# Fitting an antibody to a phage tail assembly chaperone

A tyrosine on a helix is the lone aromatic residue at the site explored here. The target is a tail assembly chaperone from Caudoviricetes, possibly just one domain of it, and the binder is an antibody Fv.

Target sequence: MAKQPQFTVRDIDGEPIAGDDRLDSSLKYIAAEADGYITNRAQEVVYDARPVALPEESPDEEEDDSAEDRVRS

Starting design: VH: EVQLVQSGAEVKKPGESLKISCKGSGYTKDNLVIGWVRQMPGKGLEWMGMIFPDDSDTRYSPSFQGQVTISADKSITTAYLQWSSLKASDTAMYYCARVRWPGYVFILDPWGQGTLVTVSS VL: DIVMTQTPLSSPVTLGQPASISCRSSQSLVNMAGFDVLSWLQQRPGQPPRLLIYKASTRFSGVPDRFSGSGAGTDFTLKISRVEAEDVGVYYCMQSVEDPYTFGGGTKVEIK

HC and LC mark the binder's heavy and light chains, each numbered sequentially rather than by an antibody scheme. Every structure and every effect of a mutation is predicted by computer, not measured. Each variant is built from the incumbent, the best design so far, and compared with it.

## HC F52I/R59S

Problem: The starting design has no reliable pose, so its contacts are unknown. In CDR-H2, an aromatic ring becomes a branched aliphatic chain and an arginine becomes serine. What's the predicted effect on binding?

Solution: Negative. The variant has no reliable pose either, so contacts cannot explain why.

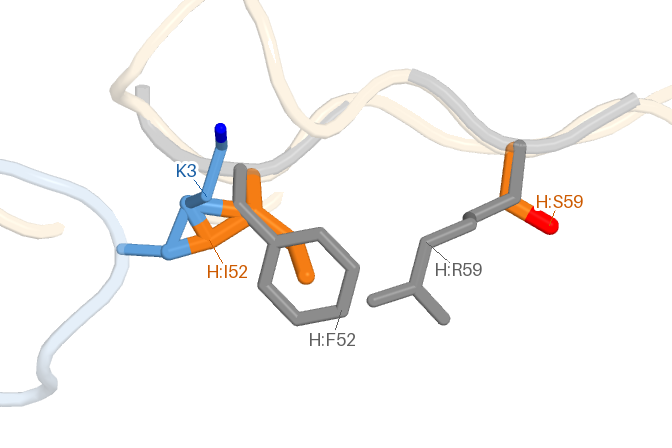
HC F52I/R59S near target K3, with the old binder laid onto the new pose, old side chains in gray, new ones in orange and target residues in blue. Each close-up shows one of several predicted models, with close polar atoms joined by dashes; the text follows the consensus of the predictions, so the two can differ.

## HC V33D/F52Y

Problem: HC V33D puts a negative charge in CDR-H1, and HC F52Y adds a hydroxyl to the ring. Is the pair tolerated without loss of predicted affinity?

Solution: No, predicted affinity is lost. The binder's placement remains uncertain, as does each mutation's share of the loss.

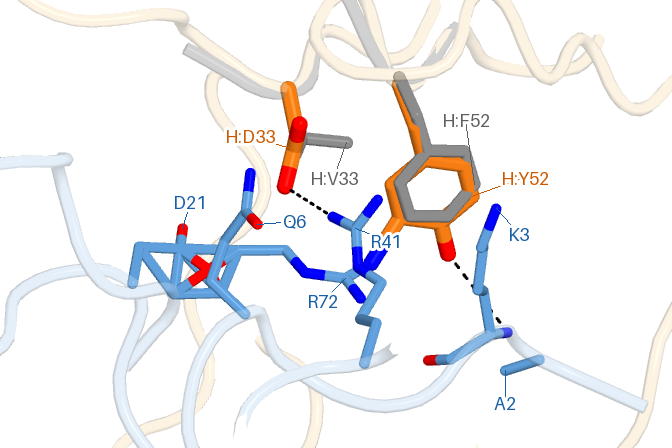
HC V33D/F52Y overlaid in the new pose, with target residues including K3, Q6 and D21.

## HC R59I

Problem: HC R59, with no known partner, gives way to a hydrophobic isoleucine. Does this improve predicted binding?

Solution: No, it makes predicted binding worse. Losing a positive charge may be unhelpful against so acidic a target, but there is no dependable pose to check.

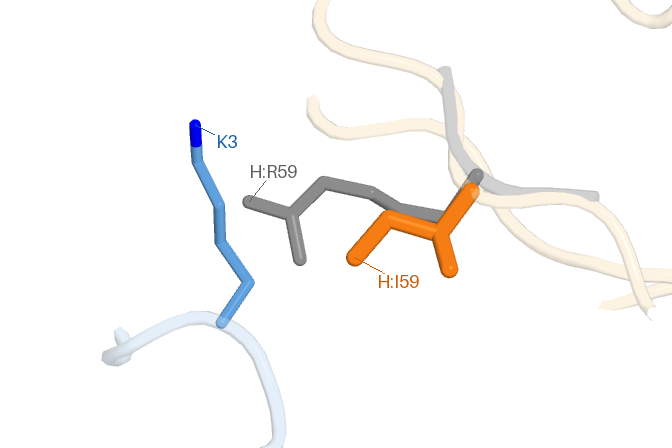
HC R59I overlaid in the new pose, near target K3.

## HC W101H

Problem: In CDR-H3, a bulky tryptophan with no established contacts becomes a smaller, more polar histidine. What's the predicted effect on binding?

Solution: Strongly positive, and this variant becomes the incumbent. A well-defined pose appears, in which HC H101 rests against target I30 and forms a backbone hydrogen bond with target E33. Tryptophan may simply be too large to let the loop settle on this helix.

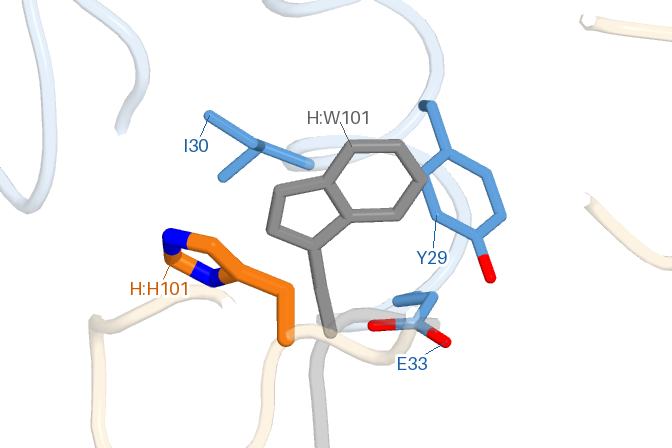
HC W101H with target Y29, I30 and E33.

## HC K29I/D30T

Problem: In CDR-H1, HC K29 forms a salt bridge with target D35 and a hydrogen bond to the backbone of target A32, while HC D30 has no steady partner. Are isoleucine and threonine tolerated in their places without loss of predicted affinity?

Solution: No, predicted affinity falls. Neither new residue holds on to the target. The pose shifts, adding packing from HC H101 and LC M32 but breaking a salt bridge between HC R98 and target E33. The lost polar contacts plausibly outweigh the gains.

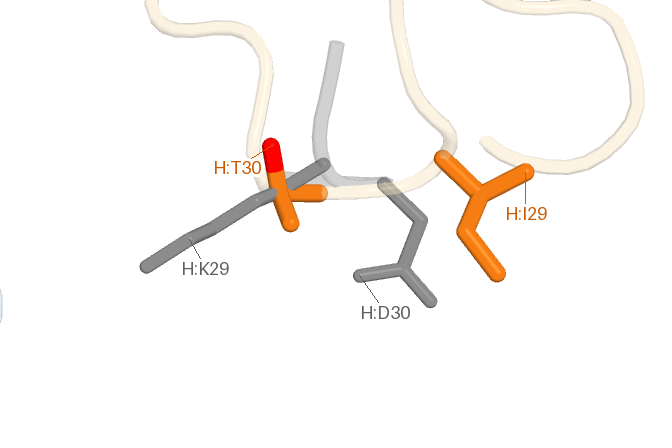
HC K29I/D30T overlaid in the new pose, with no target residue near enough to draw.

## HC K29I

Problem: This time only the lysine that reaches target A32 and D35 changes. Does HC K29I alone improve predicted binding?

Solution: No, predicted binding worsens. Isoleucine finds no lasting partner, and the shifted pose again trades contacts, losing the HC R98 salt bridge. This mutation is enough to do harm, probably because a hydrocarbon cannot replace lysine's charged tip.

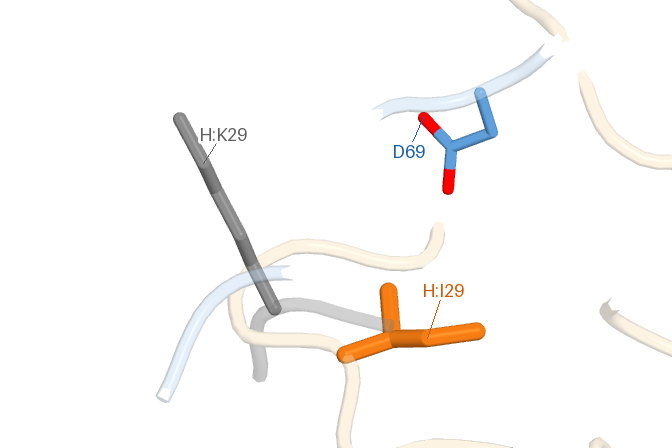
HC K29I overlaid in the new pose, with target D69.

## HC N31Y

Problem: HC N31 only grazes target Y29 and A32. What's the predicted effect of a much larger tyrosine here?

Solution: Negative. The ring does lie against both residues, but the pose moves and HC K29 loses its hydrogen bond to target A32. The added bulk may nudge the loop out of position, so more local contact need not help overall.

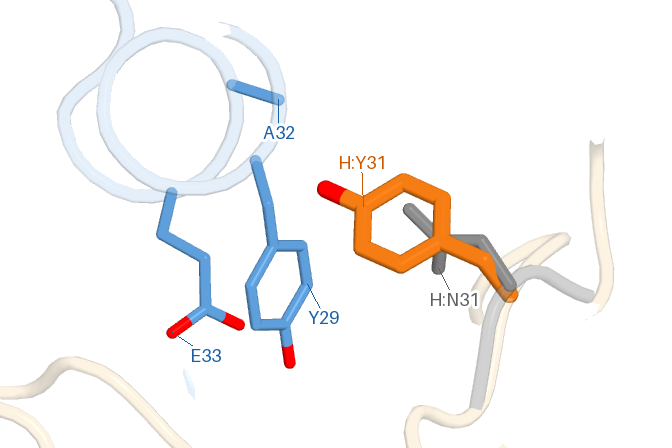
HC N31Y overlaid in the new pose, with target Y29, A32 and E33.

## HC R59K/Y104F

Problem: HC R59 forms a salt bridge with target D24 and a hydrogen bond with target S26, while HC Y104 in CDR-H3 leans on target I17. Are two conservative swaps tolerated without loss of predicted affinity?

Solution: No, predicted affinity drops. Phenylalanine still meets target I17. Lysine keeps the salt bridge but loses the hydrogen bond and sits near the like charge of target R22. In the shifted pose, HC K29 and R98 lose their salt bridges. Repulsion may contribute, though the missing hydroxyl could too.

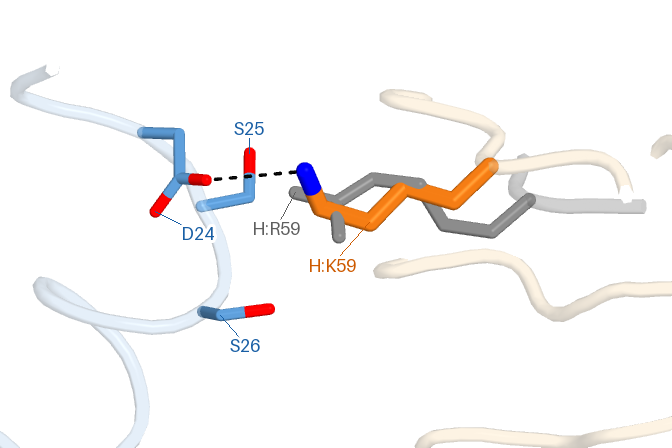
HC R59K with target D24, S25 and S26.

## HC Y104S

Problem: The ring of HC Y104 covers target I17, on a strand. Does a small serine improve predicted binding?

Solution: No, it weakens predicted binding. Serine scarcely reaches target I17. As the pose shifts, HC N31 gains packing against target Y29 and HC K29 loses its hydrogen bond. The strand's isoleucine probably needs a broad hydrophobic partner.

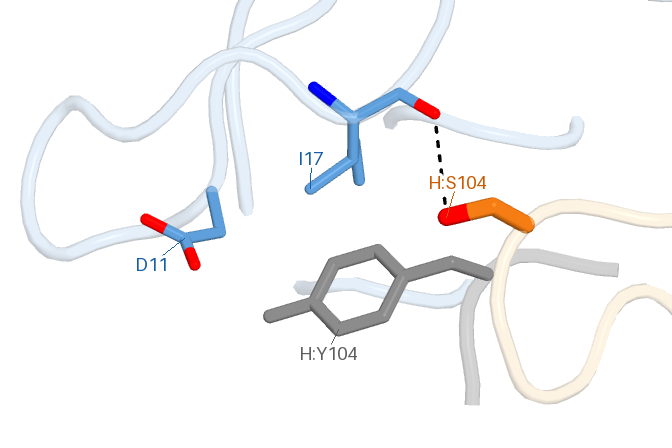
HC Y104S with target D11 and I17.

## HC R59G

Problem: Glycine removes the whole side chain that links HC R59 to target D24 and S26. What's the predicted effect on binding?

Solution: Strongly negative. The binder no longer has a reliable pose. Losing those polar links is a likely cause, and glycine's flexibility may also loosen CDR-H2.

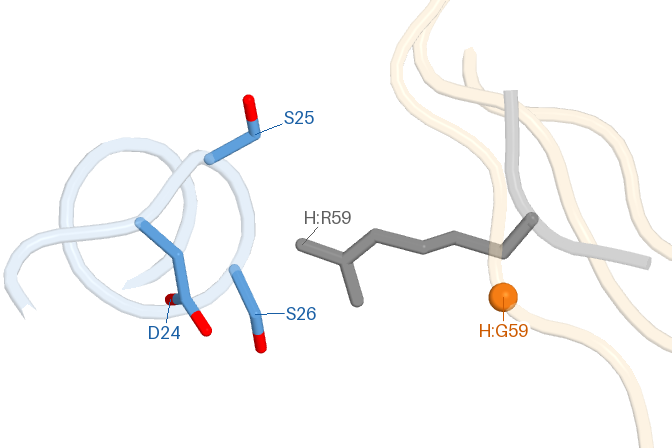
HC R59G with target D24, S25 and S26.

## HC R59T

Problem: Threonine is short, polar and uncharged. Can it replace the arginine facing target D24 and S26 without loss of predicted affinity?

Solution: No, predicted affinity is lost, though less severely than with glycine. HC T59 makes no stable contact, and the altered pose pulls HC K29 off its partners. The position seems to need both reach and positive charge.

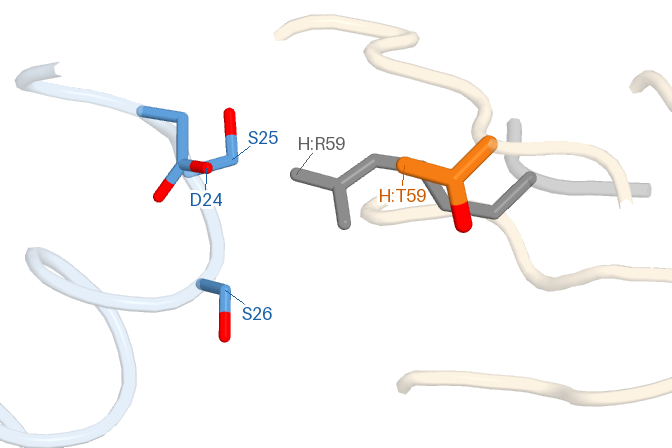
HC R59T with target D24, S25 and S26.

## HC D55N

Problem: HC D55 in CDR-H2 hydrogen-bonds to target S25. Does asparagine, similar in shape but neutral, improve predicted binding?

Solution: No, predicted binding gets worse. The hydrogen bond disappears and the pose shifts. A charged carboxylate is probably a better acceptor for the serine's hydroxyl than an amide is.

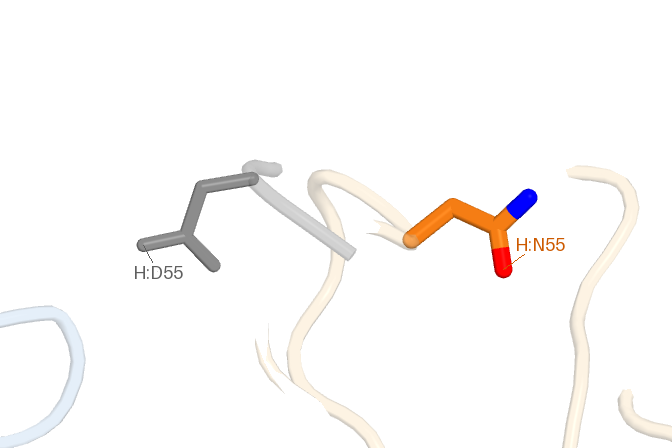
HC D55N overlaid in the new pose, with no target residue close enough to show.

## HC D57S/F106V

Problem: HC D57 sits against target S25 and hydrogen-bonds to it, while HC F106 in CDR-H3 presses on target Y29 and I30. What's the predicted effect of shrinking both?

Solution: Strongly negative, with no trustworthy pose left. Valine may leave a gap over the helix's hydrophobic face, and serine may fall short of target S25. The two effects cannot be separated.

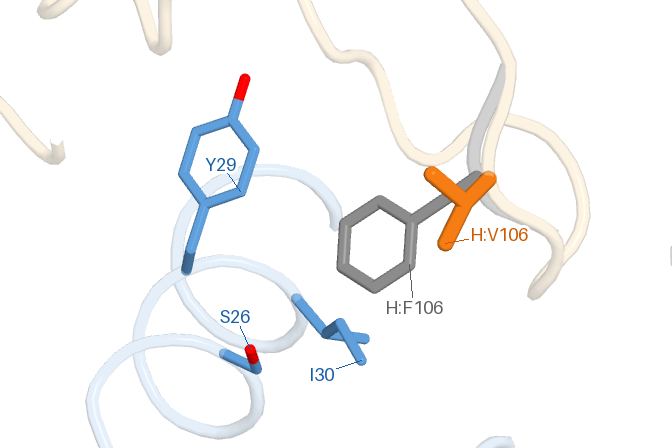
HC F106V laid onto the earlier pose, with target S26, Y29 and I30.

## HC F52V/LC M32L

Problem: HC F52 lies across target S25, S26 and Y29, and LC M32 in CDR-L1 touches target P5 and A18. Are branched aliphatic replacements tolerated without loss of predicted affinity?

Solution: No, predicted affinity falls sharply and the placement becomes uncertain. Both positions stay hydrophobic, which suggests that shape and reach matter at one or both.

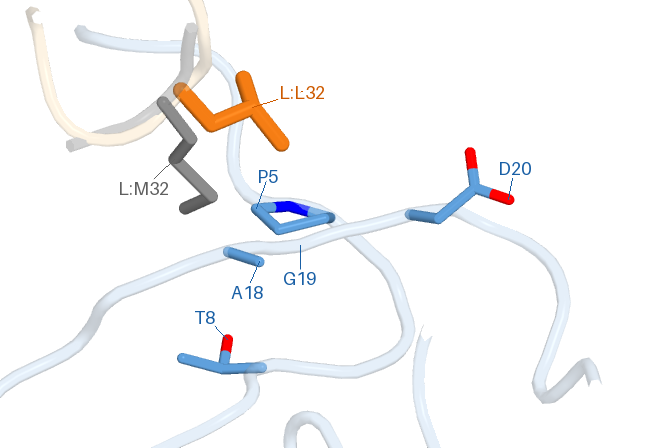
LC M32L laid onto the earlier pose, with target residues including P5, A18 and G19.

## HC D57Q

Problem: HC D57, a partner of target S25, becomes a longer, neutral glutamine. Does this improve predicted binding?

Solution: No, it makes predicted binding worse. Glutamine keeps both the hydrogen bond and the packing, so local contacts don't explain the result. Elsewhere HC K29 lets go of target A32 and D35, hinting at an indirect cost.

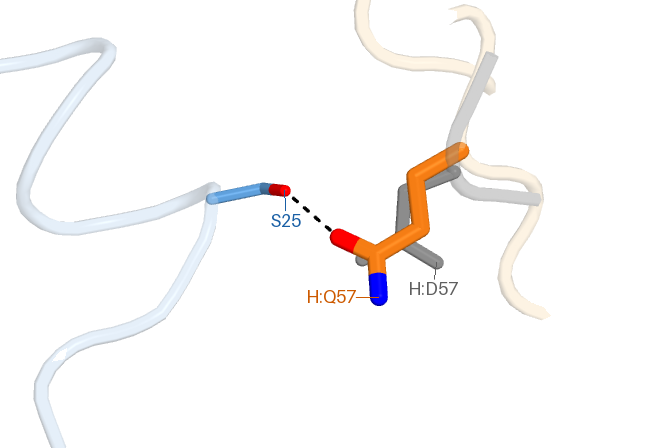
HC D57Q overlaid in the new pose, with target S25.

## HC F52S/F106W

Problem: Both phenylalanines flank target Y29, with HC F52 also touching target S25 and S26, and HC F106 touching target I30. What's the predicted effect of shrinking the first and enlarging the second?

Solution: Strongly negative. No dependable pose remains. Serine may strip away packing, tryptophan may crowd the helix, or both.

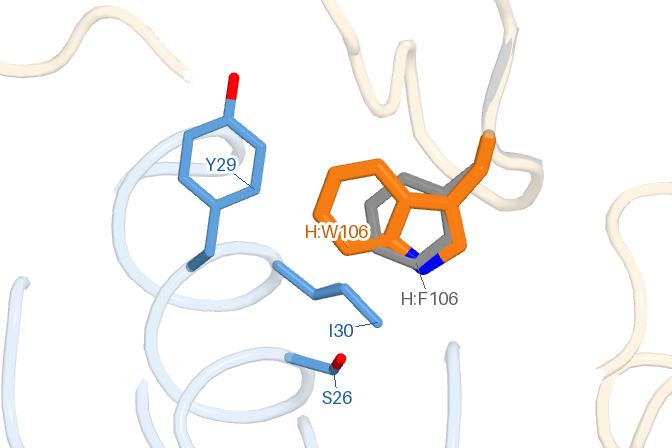
HC F106W laid onto the earlier pose, with target S26, Y29 and I30.

## HC H101Y/LC F35K

Problem: HC H101 rests on target I30 and has a backbone hydrogen bond with target E33, while LC F35 in CDR-L1 has no steady contact. Are tyrosine and lysine tolerated without loss of predicted affinity?

Solution: Yes, and predicted affinity even improves, so both mutations join the incumbent. HC Y101 packs against target I30 and E33, and the shifted pose brings LC M32 onto target P16 and I17. This wider packing apparently outweighs losing the backbone hydrogen bond, the HC K29 contacts and the bond from HC R59 to target S26. LC K35 has no steady partner, but its charge may suit the acidic target, so neither mutation earns sole credit.

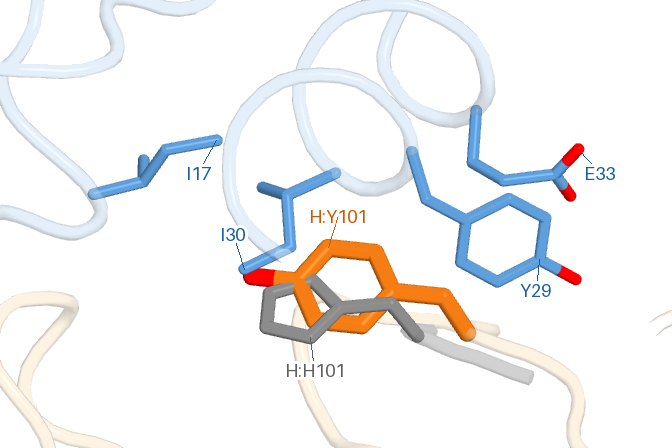
HC H101Y with target I17, Y29, I30 and E33.

## HC D30T/N31Q

Problem: In the new incumbent, HC D30 still lacks a partner and HC N31 only brushes target Y29 and E33. Do threonine and glutamine improve predicted binding?

Solution: Yes, predicted binding improves, and both are carried forward. HC T30 nestles against target A32 and E33 and hydrogen-bonds to the latter, while HC Q31 reaches target Y29. The pose adjusts, giving HC Y101 a backbone hydrogen bond with target E33. Removing a negative charge near that glutamate may help, as may glutamine's length. HC D30T makes no steady contact in the earlier pairing with HC K29I, so its role seems to depend on context.

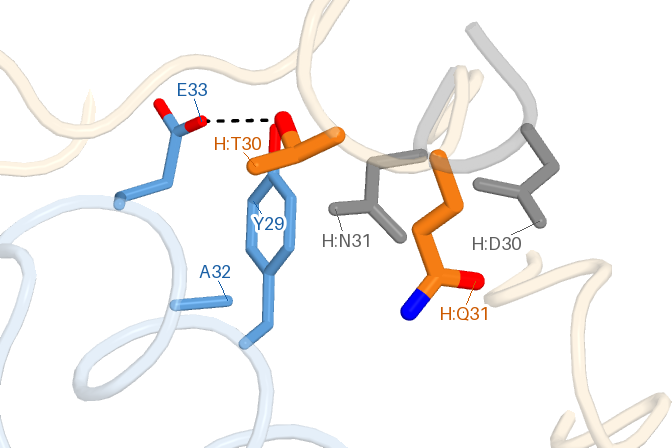
HC D30T/N31Q overlaid in the new pose, with target Y29, A32 and E33.

## HC D30T/N31Q/W101Y/LC F35K together

The best design overall carries these four mutations and is predicted to bind far better than the start, with a confidently modelled interface.

Final design: VH: EVQLVQSGAEVKKPGESLKISCKGSGYTKTQLVIGWVRQMPGKGLEWMGMIFPDDSDTRYSPSFQGQVTISADKSITTAYLQWSSLKASDTAMYYCARVRYPGYVFILDPWGQGTLVTVSS VL: DIVMTQTPLSSPVTLGQPASISCRSSQSLVNMAGKDVLSWLQQRPGQPPRLLIYKASTRFSGVPDRFSGSGAGTDFTLKISRVEAEDVGVYYCMQSVEDPYTFGGGTKVEIK

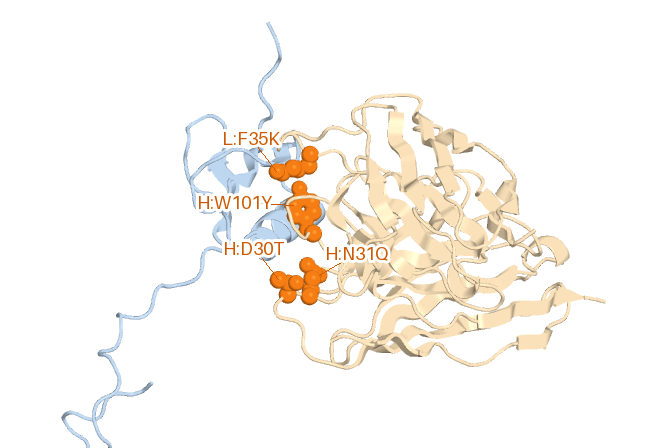
The whole final complex, with the target in pale blue, the binder in pale orange and side chains that differ from the start as orange spheres.

## What this target wants

The predictions favor a binder that surrounds target Y29 and I30 with aromatic rings, at HC F52, Y101 and F106. HC Q31 and V33 add packing on the target's tyrosine, and HC V99 makes a backbone hydrogen bond to it.

At the ends of that helix, they favor polar partners. One end takes a long, positive HC R59 for target D24, and carboxylates at HC D55 and D57 for target S25. The other takes a small, neutral HC T30 beside target A32 and E33. Around the strand bearing target I17, they favor hydrophobic cover from HC Y104, LC M32 and LC A33, with HC Y104 also hydrogen-bonding to target D11.

The predictions argue against tryptophan at HC 101, tyrosine at HC 31, short side chains at HC 59 or 104, and amides in place of the HC 55 and 57 aspartates. Isoleucine at HC 29 is also disfavored, at least while the lysine there reaches the target. Every variant that changes HC F52 or F106 is predicted to bind worse, though always alongside another mutation, so the cautious choice is to keep both rings.